One alanine gives this site its character: a small, greasy residue on a helix, in a neighborhood crowded with glutamates. It belongs to a hemerythrin domain-containing protein from a Geodermatophilaceae bacterium, and the binder is an 87-residue miniprotein that meets it with two helices.

Target: MASSVVTVIKDQHREVDKLVKQVEEEKGDVAAALQKIHDMLKPHHEAEEDFVYPTIKKVEPETDEEIKDGAAEHDQIMGLLDELLNQEPGGPGFDGTVAAFAAELRHHFEEEEADLLPELQENLSRPELEDMGERFVKATTG

Starting binder: HEDEDEDEDDDETEEERRRRRERRKEKRRRRYEAYQVYRERFQYFLQRFRRLKKSGDPEAAREFFKYFRELLKELREEIKELLKEAQ

Co-folded model of the target and the binder:
Amino acid sequence: MASSVVTVIKDQHREVDKLVKQVEEEKGDVAAALQKIHDMLKPHHEAEEDFVYPTIKKVEPETDEEIKDGAAEHDQIMGLLDELLNQEPGGPGFDGTVAAFAAELRHHFEEEEADLLPELQENLSRPELEDMGERFVKATTG
Amino acid sequence: HEDEDEDEDDDETEEERRRRRERRKEKRRRRYEAYQVYRERFQYFLQRFRRLKKSGDPEAAREFFKYFRELLKELREEIKELLKEAQ
Repeated sequence: MASSVVTVIKDQHREVDKLVKQVEEEKGDVAAALQKIHDMLKPHHEAEEDFVYPTIKKVEPETDEEIKDGAAEHDQIMGLLDELLNQEPGGPGFDGTVAAFAAELRHHFEEEEADLLPELQENLSRPELEDMGERFVKATTG
Repeated sequence: HEDEDEDEDDDETEEERRRRRERRKEKRRRRYEAYQVYRERFQYFLQRFRRLKKSGDPEAAREFFKYFRELLKELREEIKELLKEAQ
């Protein structure tokens, strides 16, 4: 059963956000949660930039600036996450870096879900959405 | 710019699709303005944070954390209100 790429991306956003909440609440192994967030976000962002964003830009060229901003946000998010992975939890500024990371990530998810993903739903057929969803799952879990 | 109406033909459907597309684009533009406010303020904040981390002062880092949490909470609420208005 193939899910739409829009559903796949949103589900992965919710899974990452659960881990971010775990980190913010200092529950469990925070370092392991950060590593898992990294391992999920890296292929997620790469697949978005490889074929999702180019498709959105093609079907709606007016999204060009939002696409560029999205890619820049991927870089900033991964940079903040790398900072966290190289710090001890509880060290000076760690909690501030977590807050910056969570805020940037949630802003990115909200903007993408509100302004970019709907262009796929409005401009692709259901089979096209499902084919892209299968491709996305393969790229991010394979 | 023109509609890409193909087909089924139906005057009301074509016009309604065009109006929905234009409303969607307008809402996206208004949300984009809100996101730019977030982006500018977040970058300003992040630069301040990085300067404080570079100083290596534990008191400054702790004071910054208290201020940073409140600032981000307020920014999130502002963006939520702007997004509701863009609806």

The alanine is the target's Ala100. Binder residues Phe42 and Phe68 pack against it, while arginines and lysines along binder helix 1 face target acids such as Glu83, Asp115 and Glu119. Nothing here was made or tested in a laboratory; structures and binding effects alike are computed. Each mutant below is compared with the template, the best design so far, and its swaps are kept only if predicted affinity is higher.

## R24Y + Y35M + F42H + Q43R

With R24Y, Y35M, F42H and Q43R made together in helix 1, predicted affinity was much lower. Arg24 had formed salt bridges with the target's Glu119 and Glu122; Tyr24 only packed on Pro118 and Glu119. Met35 kept His107 but lost Glu111, His42 exchanged packing on Ala100 and Glu104 for a hydrogen bond to Glu104, and Arg43 lost Gln43's hydrogen bond to Gln76. Lost charge pairing and lost greasy packing probably both contributed, but the swaps cannot be separated.

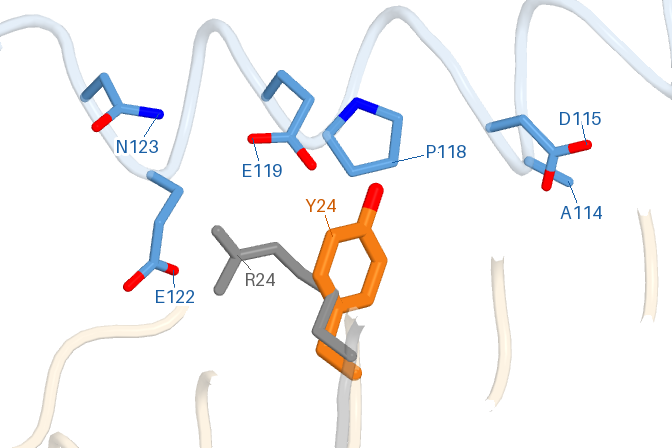
R24Y, with the old side chain in gray, the new one in orange and the target's Ala114, Asp115, Pro118, Glu119, Glu122 and Asn123 in blue. Each close-up shows one of several predicted models, with close polar atoms joined by dashes; some don't hold up in repeat predictions, and the text doesn't count them.

## R31K + F42H + R50K + L72F

R31K, F42H and R50K in helix 1, joined by L72F in helix 2, gave a mutant with much lower predicted affinity. In the template, Arg31 paired with the target's Asp115, Arg50 paired with Glu83, Phe42 packed on Ala100 and Glu104, and Leu72 packed on Ala99 and Ala103. The mutant's modelled pose was too uncertain to read, so its new contacts are unknown. Two of the swaps kept their positive charge, which leaves the cause open.

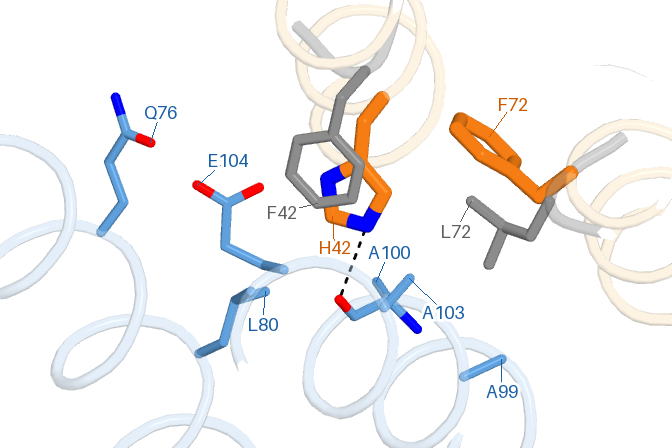
F42H and L72F beside the target's Gln76, Leu80, Ala99, Ala100, Ala103 and Glu104.

## A61V

The single swap A61V, in helix 2, brought higher predicted affinity and became part of the template. Ala61 had made only marginal contact with the target's Pro92; Val61 packed against it. The likely reason is simple: valine offers more nonpolar surface to a nonpolar partner. Elsewhere, Arg21 replaced Lys25 as the salt-bridge partner of the target's Glu60, Arg28 packed on Glu66, and Tyr32 packed on Glu65.

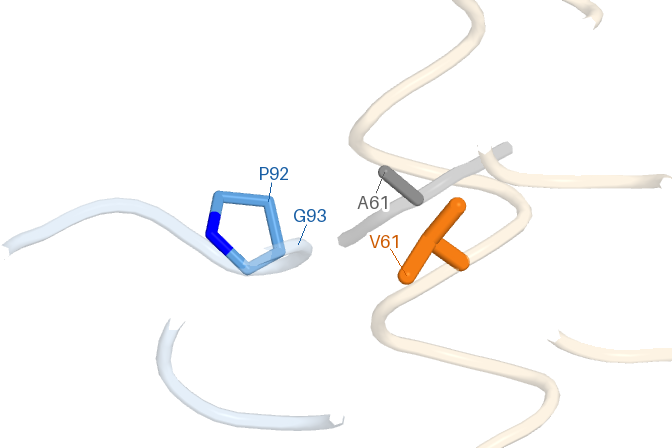
A61V beside the target's Pro92 and Gly93.

## K25W + Q36L + Q43I + R50E

K25W, Q36L, Q43I and R50E, all in helix 1, together made predicted affinity much lower. Lys25 had paired with the target's Glu62, Gln43 had hydrogen-bonded to Gln76, and Arg50 had paired with Glu83; Gln36 had scarcely met Asp69. No reliable pose emerged for the mutant. Removing two positive charges, one of them in favor of a negative, plausibly suited this acidic surface poorly, though no single swap can be blamed.

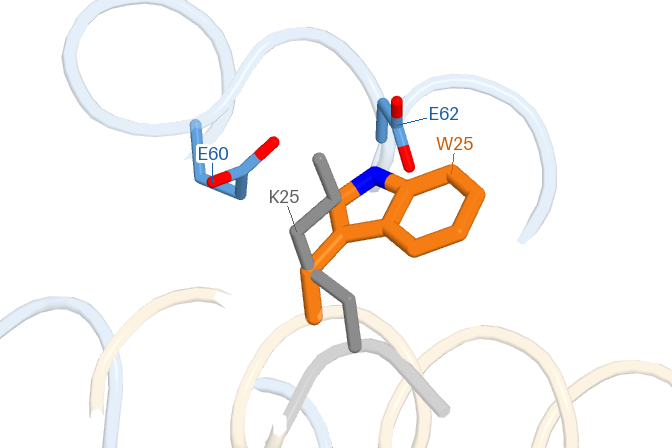
K25W laid onto the earlier design's pose, beside the target's Glu60 and Glu62.

## R21H

For R21H, near the start of helix 1, predicted affinity was essentially unchanged, and the template stayed as it was. Arg21 had formed a salt bridge with the target's Glu60, and His21 formed a hydrogen bond to the same residue. Keeping a polar link to Glu60 may be why the swap was tolerated.

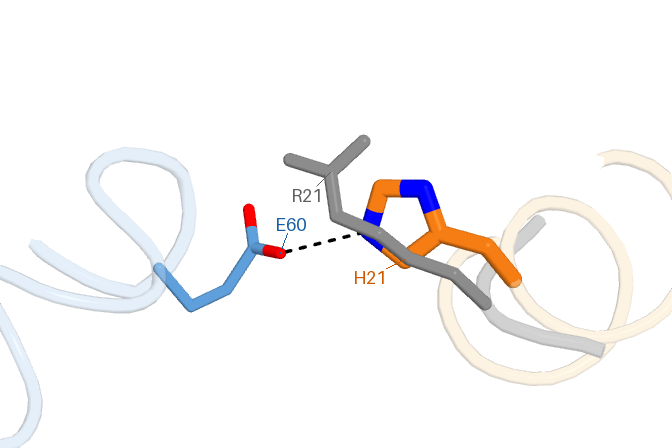
R21H beside the target's Glu60.

## L46H + F49N + R50Y + V61Q

The mutant carrying L46H, F49N and R50Y in helix 1 and V61Q in helix 2 had lower predicted affinity. His46 still packed on the target's Leu80, as Leu46 had. The other three lost their holds: Phe49 on Gly93, Gly96 and Thr97, Arg50 on Glu83, and Val61 on Pro92. New salt bridges from Lys25 and Arg28 to target glutamates did not make up the difference. Loss of nonpolar packing probably mattered, but its share is unknown.

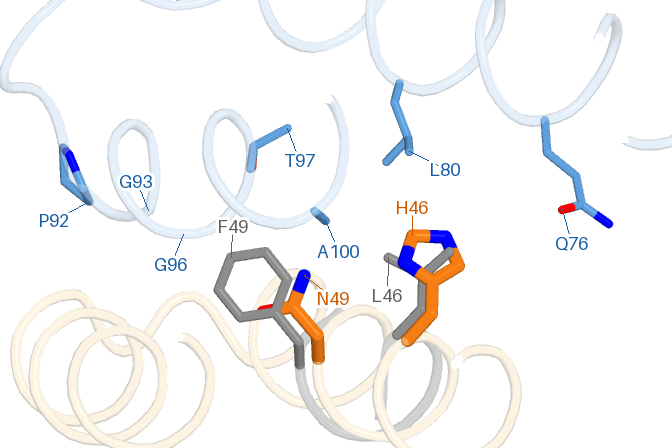
L46H and F49N beside the target's Gln76, Leu80, Pro92, Gly93, Gly96, Thr97 and Ala100.

## F42V

F42V, a lone swap in the middle of helix 1, left predicted affinity much lower. Phe42 had packed on the target's Ala100 and Glu104; Val42 kept only Glu104. Leu46 now packed on Ala100, while Arg39 lost its salt bridge with Glu111. Valine is probably too small to replace the phenylalanine's surface here.

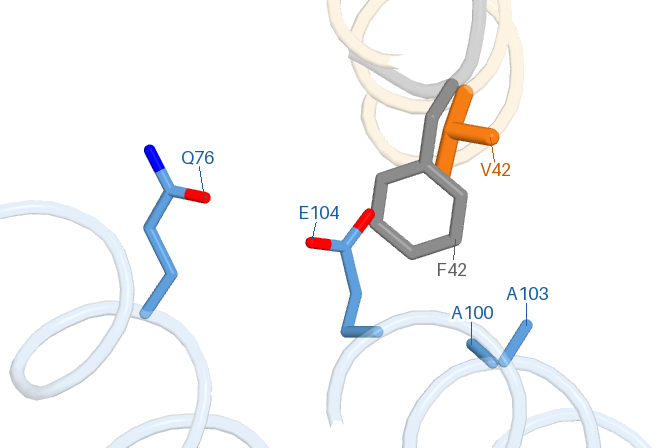
F42V beside the target's Gln76, Ala100, Ala103 and Glu104.

## K25E + F42R + F49L + R62N

K25E, F42R and F49L in helix 1, combined with R62N in helix 2, produced much lower predicted affinity. Arg42 gained a salt bridge with the target's Glu104 and packed on His107, but contact with Ala100 was gone. Glu25 sat near Glu60, like charge facing like, where Lys25 had paired with Glu62. Leu49 held only faintly to the glycine-rich patch that Phe49 had covered, and Asn62 no longer packed on Pro92. The charge clash is one plausible cost among several.

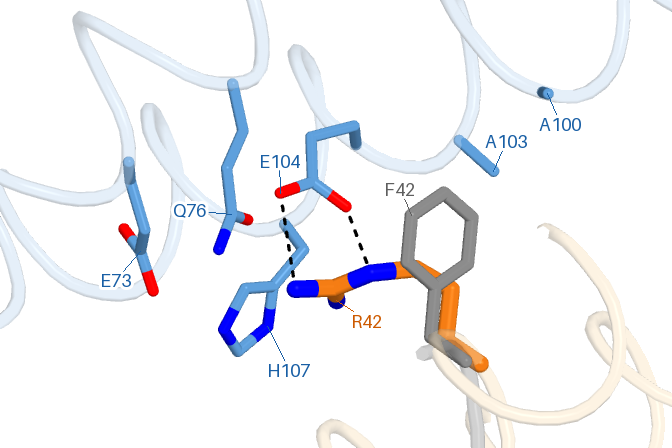
F42R beside the target's Glu73, Gln76, Ala100, Ala103, Glu104 and His107.

## R31E

With R31E in helix 1, predicted affinity barely moved, and the template was kept. Arg31 had formed a salt bridge with the target's Asp115; Glu31 placed a negative charge near that same acid. Tyr32 also stopped packing on Glu65. A penalty would have been the natural guess, and the contacts do not explain its absence.

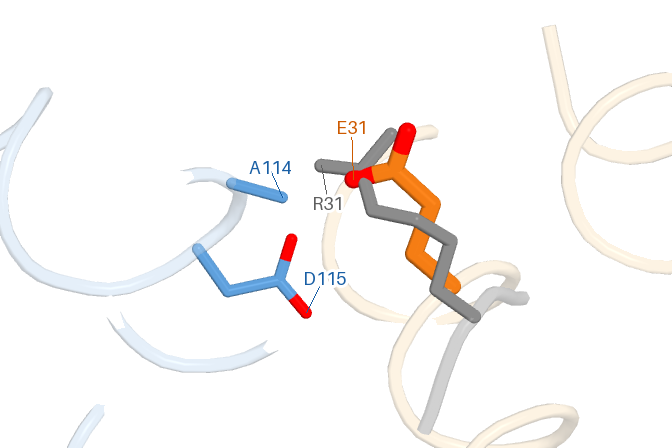
R31E beside the target's Ala114 and Asp115.

## K25L + K53E + P58F + R62L

Combining K25L and K53E in helix 1 with P58F and R62L in helix 2 resulted in much lower predicted affinity. None of the four new side chains held a steady contact with the target. Lost with the old ones were Lys25's salt bridge with Glu62, Lys53's with Glu83, and Arg62's packing on Pro92; Pro58 had contributed little. Two lysines facing acids were gone, a likely part of the cost, though the larger hydrophobic side chains were not tested apart from them.

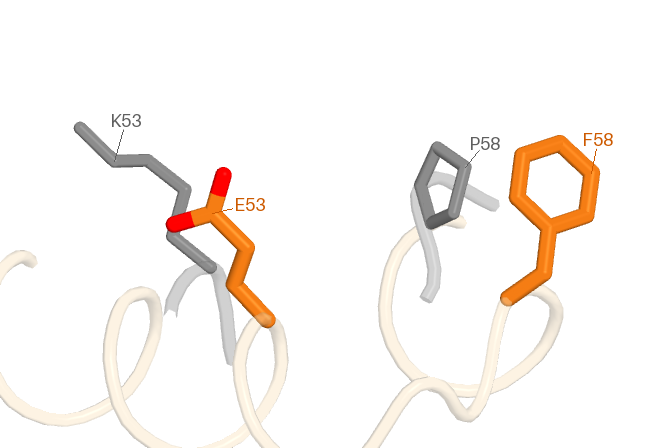
K53E and P58F, with the old binder laid onto the new pose and no target residue close enough to be drawn.

## F42L

F42L, again a single swap, gave lower predicted affinity, though the drop was smaller than with F42V. Leu42 packed on the target's Ala103 and Glu104 but no longer on Ala100. Tyr38 also lost its hydrogen bond to the backbone of Ala103. Leucine is greasy and larger than valine, which may explain the milder loss, yet it lacks the broad aromatic face of phenylalanine.

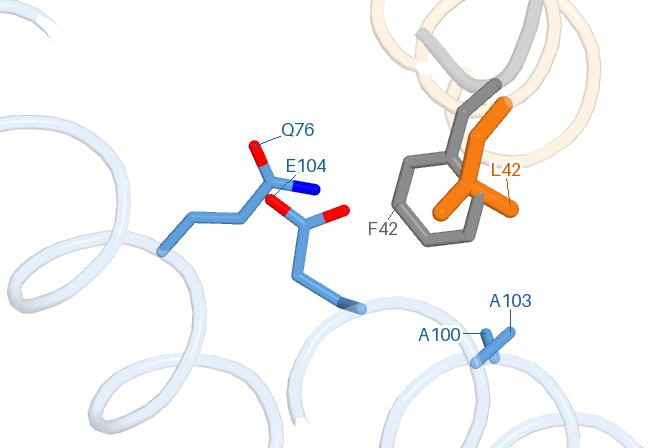
F42L beside the target's Gln76, Ala100, Ala103 and Glu104.

## E6D + R24Q + R31H + Y32R

E6D in the leading loop, with R24Q, R31H and Y32R in helix 1, gave higher predicted affinity, and all four swaps entered the template. Asp6, like Glu6, touched nothing on the target. Gln24 gave up salt bridges with Glu119 and Glu122, but Arg21 now paired with Glu119. His31 hydrogen-bonded to and packed on Asp115, replacing a salt bridge. Arg32 kept Tyr32's packing on Glu65 and Glu66 while losing a hydrogen bond to Asp69. An added positive charge beside two glutamates may have helped, but the gain belongs to the set.

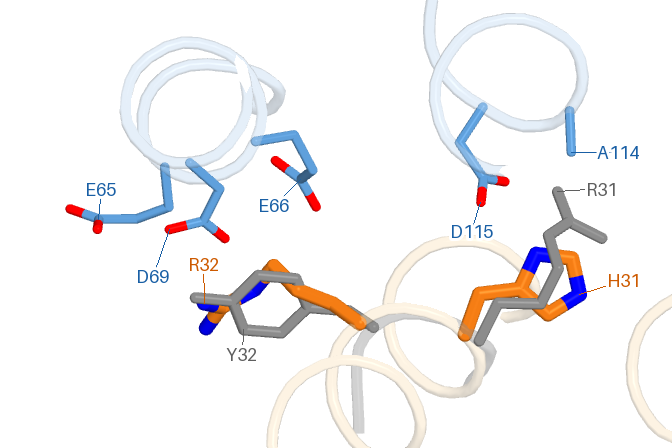
Y32R and R31H beside the target's Glu65, Glu66, Asp69, Ala114 and Asp115.

## E8T

The swap E8T, in the loop before helix 1, made no real difference to predicted affinity, so it was not carried forward. Neither Glu8 nor Thr8 held a steady contact with the target, which probably accounts for the result.

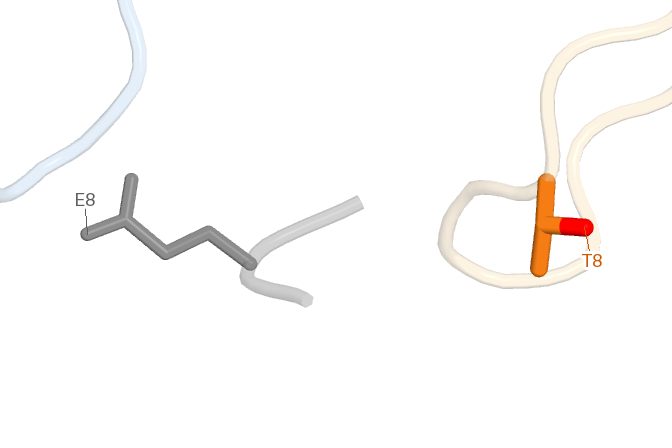
E8T, with the old binder laid onto the new pose and no target residue close enough to be drawn.

## K53N + P58W + R76E + I79Y

K53N in helix 1 together with P58W, R76E and I79Y in helix 2 made predicted affinity much lower. Some contacts improved: Trp58 packed on the target's Pro92, and Tyr79 packed on His107 and Glu111 and hydrogen-bonded to the latter. Against that, Asn53 lost the salt bridge with Glu83, and Glu76 lost both the salt bridge with Glu110 and the packing on Ala103 and Arg106. Lost positive charge probably outweighed the new aromatic contacts, though the swaps were never separated.

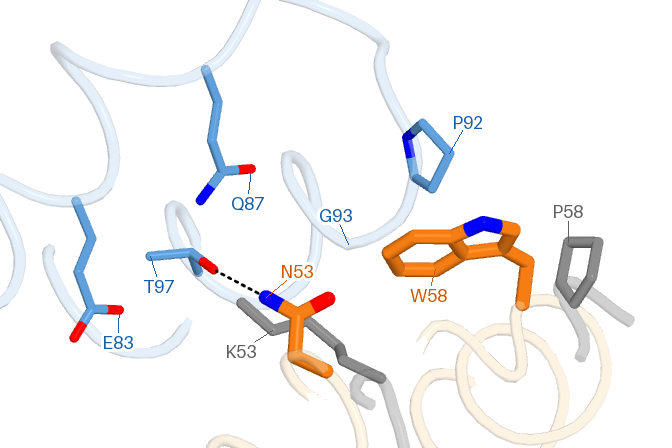
K53N and P58W beside the target's Glu83, Gln87, Pro92, Gly93 and Thr97.

## F65K

F65K, a single swap in helix 2, had lower predicted affinity. Phe65 had packed on the target's Asp95 and Gly96. Lys65 formed a salt bridge with Asp95 and packed on Pro92, but left Gly96 uncovered. Apparently the new charge pair did not repay the lost aromatic surface.

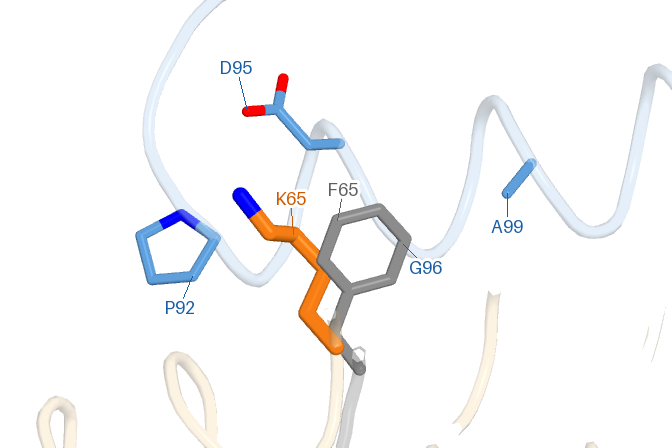
F65K beside the target's Pro92, Asp95, Gly96 and Ala99.

## R39H

For R39H, in the middle of helix 1, predicted affinity was lower. Arg39 had formed salt bridges with three target acids, Asp69, Glu73 and Glu111; His39 held none of them. Histidine is shorter and usually carries little positive charge, a likely reason it could not stand in.

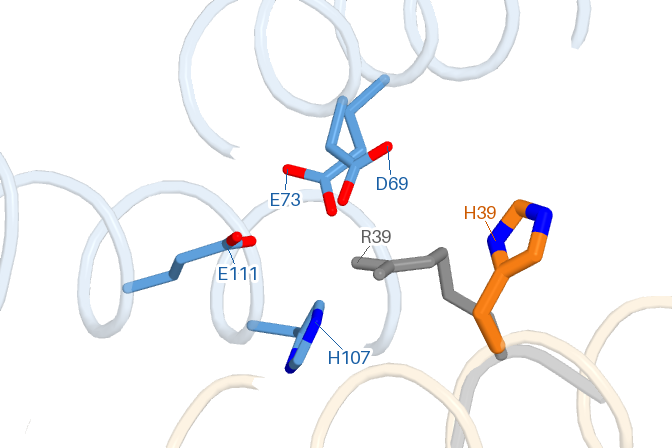
R39H beside the target's Asp69, Glu73, His107 and Glu111.

## The final design

The best design overall was the template formed by A61V and then E6D + R24Q + R31H + Y32R. Its predicted affinity was much higher than the starting binder's.

Final binder: HEDEDDDEDDDETEEERRRRRERQKEKRRRHREAYQVYRERFQYFLQRFRRLKKSGDPEAVREFFKYFRELLKELREEIKELLKEAQ

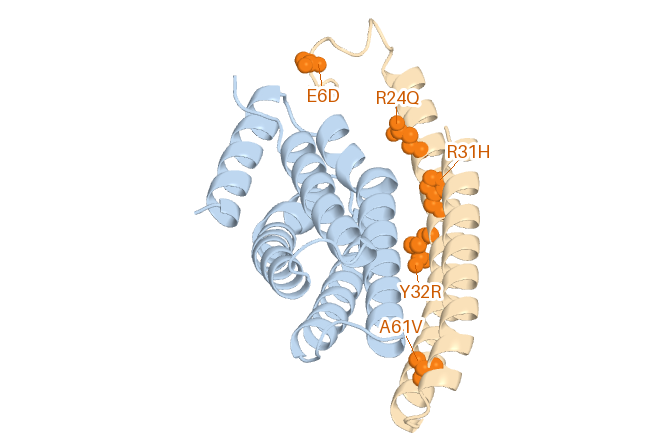
The whole final complex, with the target in pale blue, the binder in pale orange and the side chains that differ from the start as orange spheres.

## What this target wants from a binder

The predictions favor a greasy center within a positively charged rim. At the center, position 42 wants phenylalanine facing the target's Ala100 and Glu104: valine and leucine each lowered predicted affinity alone, and histidine and arginine appeared only in losing sets. Position 65 also wants its phenylalanine, against Asp95 and Gly96. Phe49 covers the neighboring glycines, but its replacements were tested only in company. Position 61 favors a modest nonpolar side chain such as valine against Pro92.

Around that center, arginine at 39 is the best-supported charge, serving three target acids at once. Positive side chains at 25, 50, 53 and 76 also face acids, and swaps removing their charge appeared only in losing sets, so their separate worth is unproven. Not every charged position is equally demanding: 21 accepted histidine, and 31 accepted glutamate alone and histidine within a winning set. Arginine at 32 and glutamine at 24 came with that same set, so neither can claim the gain.

The things to avoid are shrinking or charging the aromatic center, and giving up the arginine at 39. Adding negative charge along the rim is a risk, though position 31 shows it is not always penalized. Loop positions that never reach the target, such as 8, offer little to gain.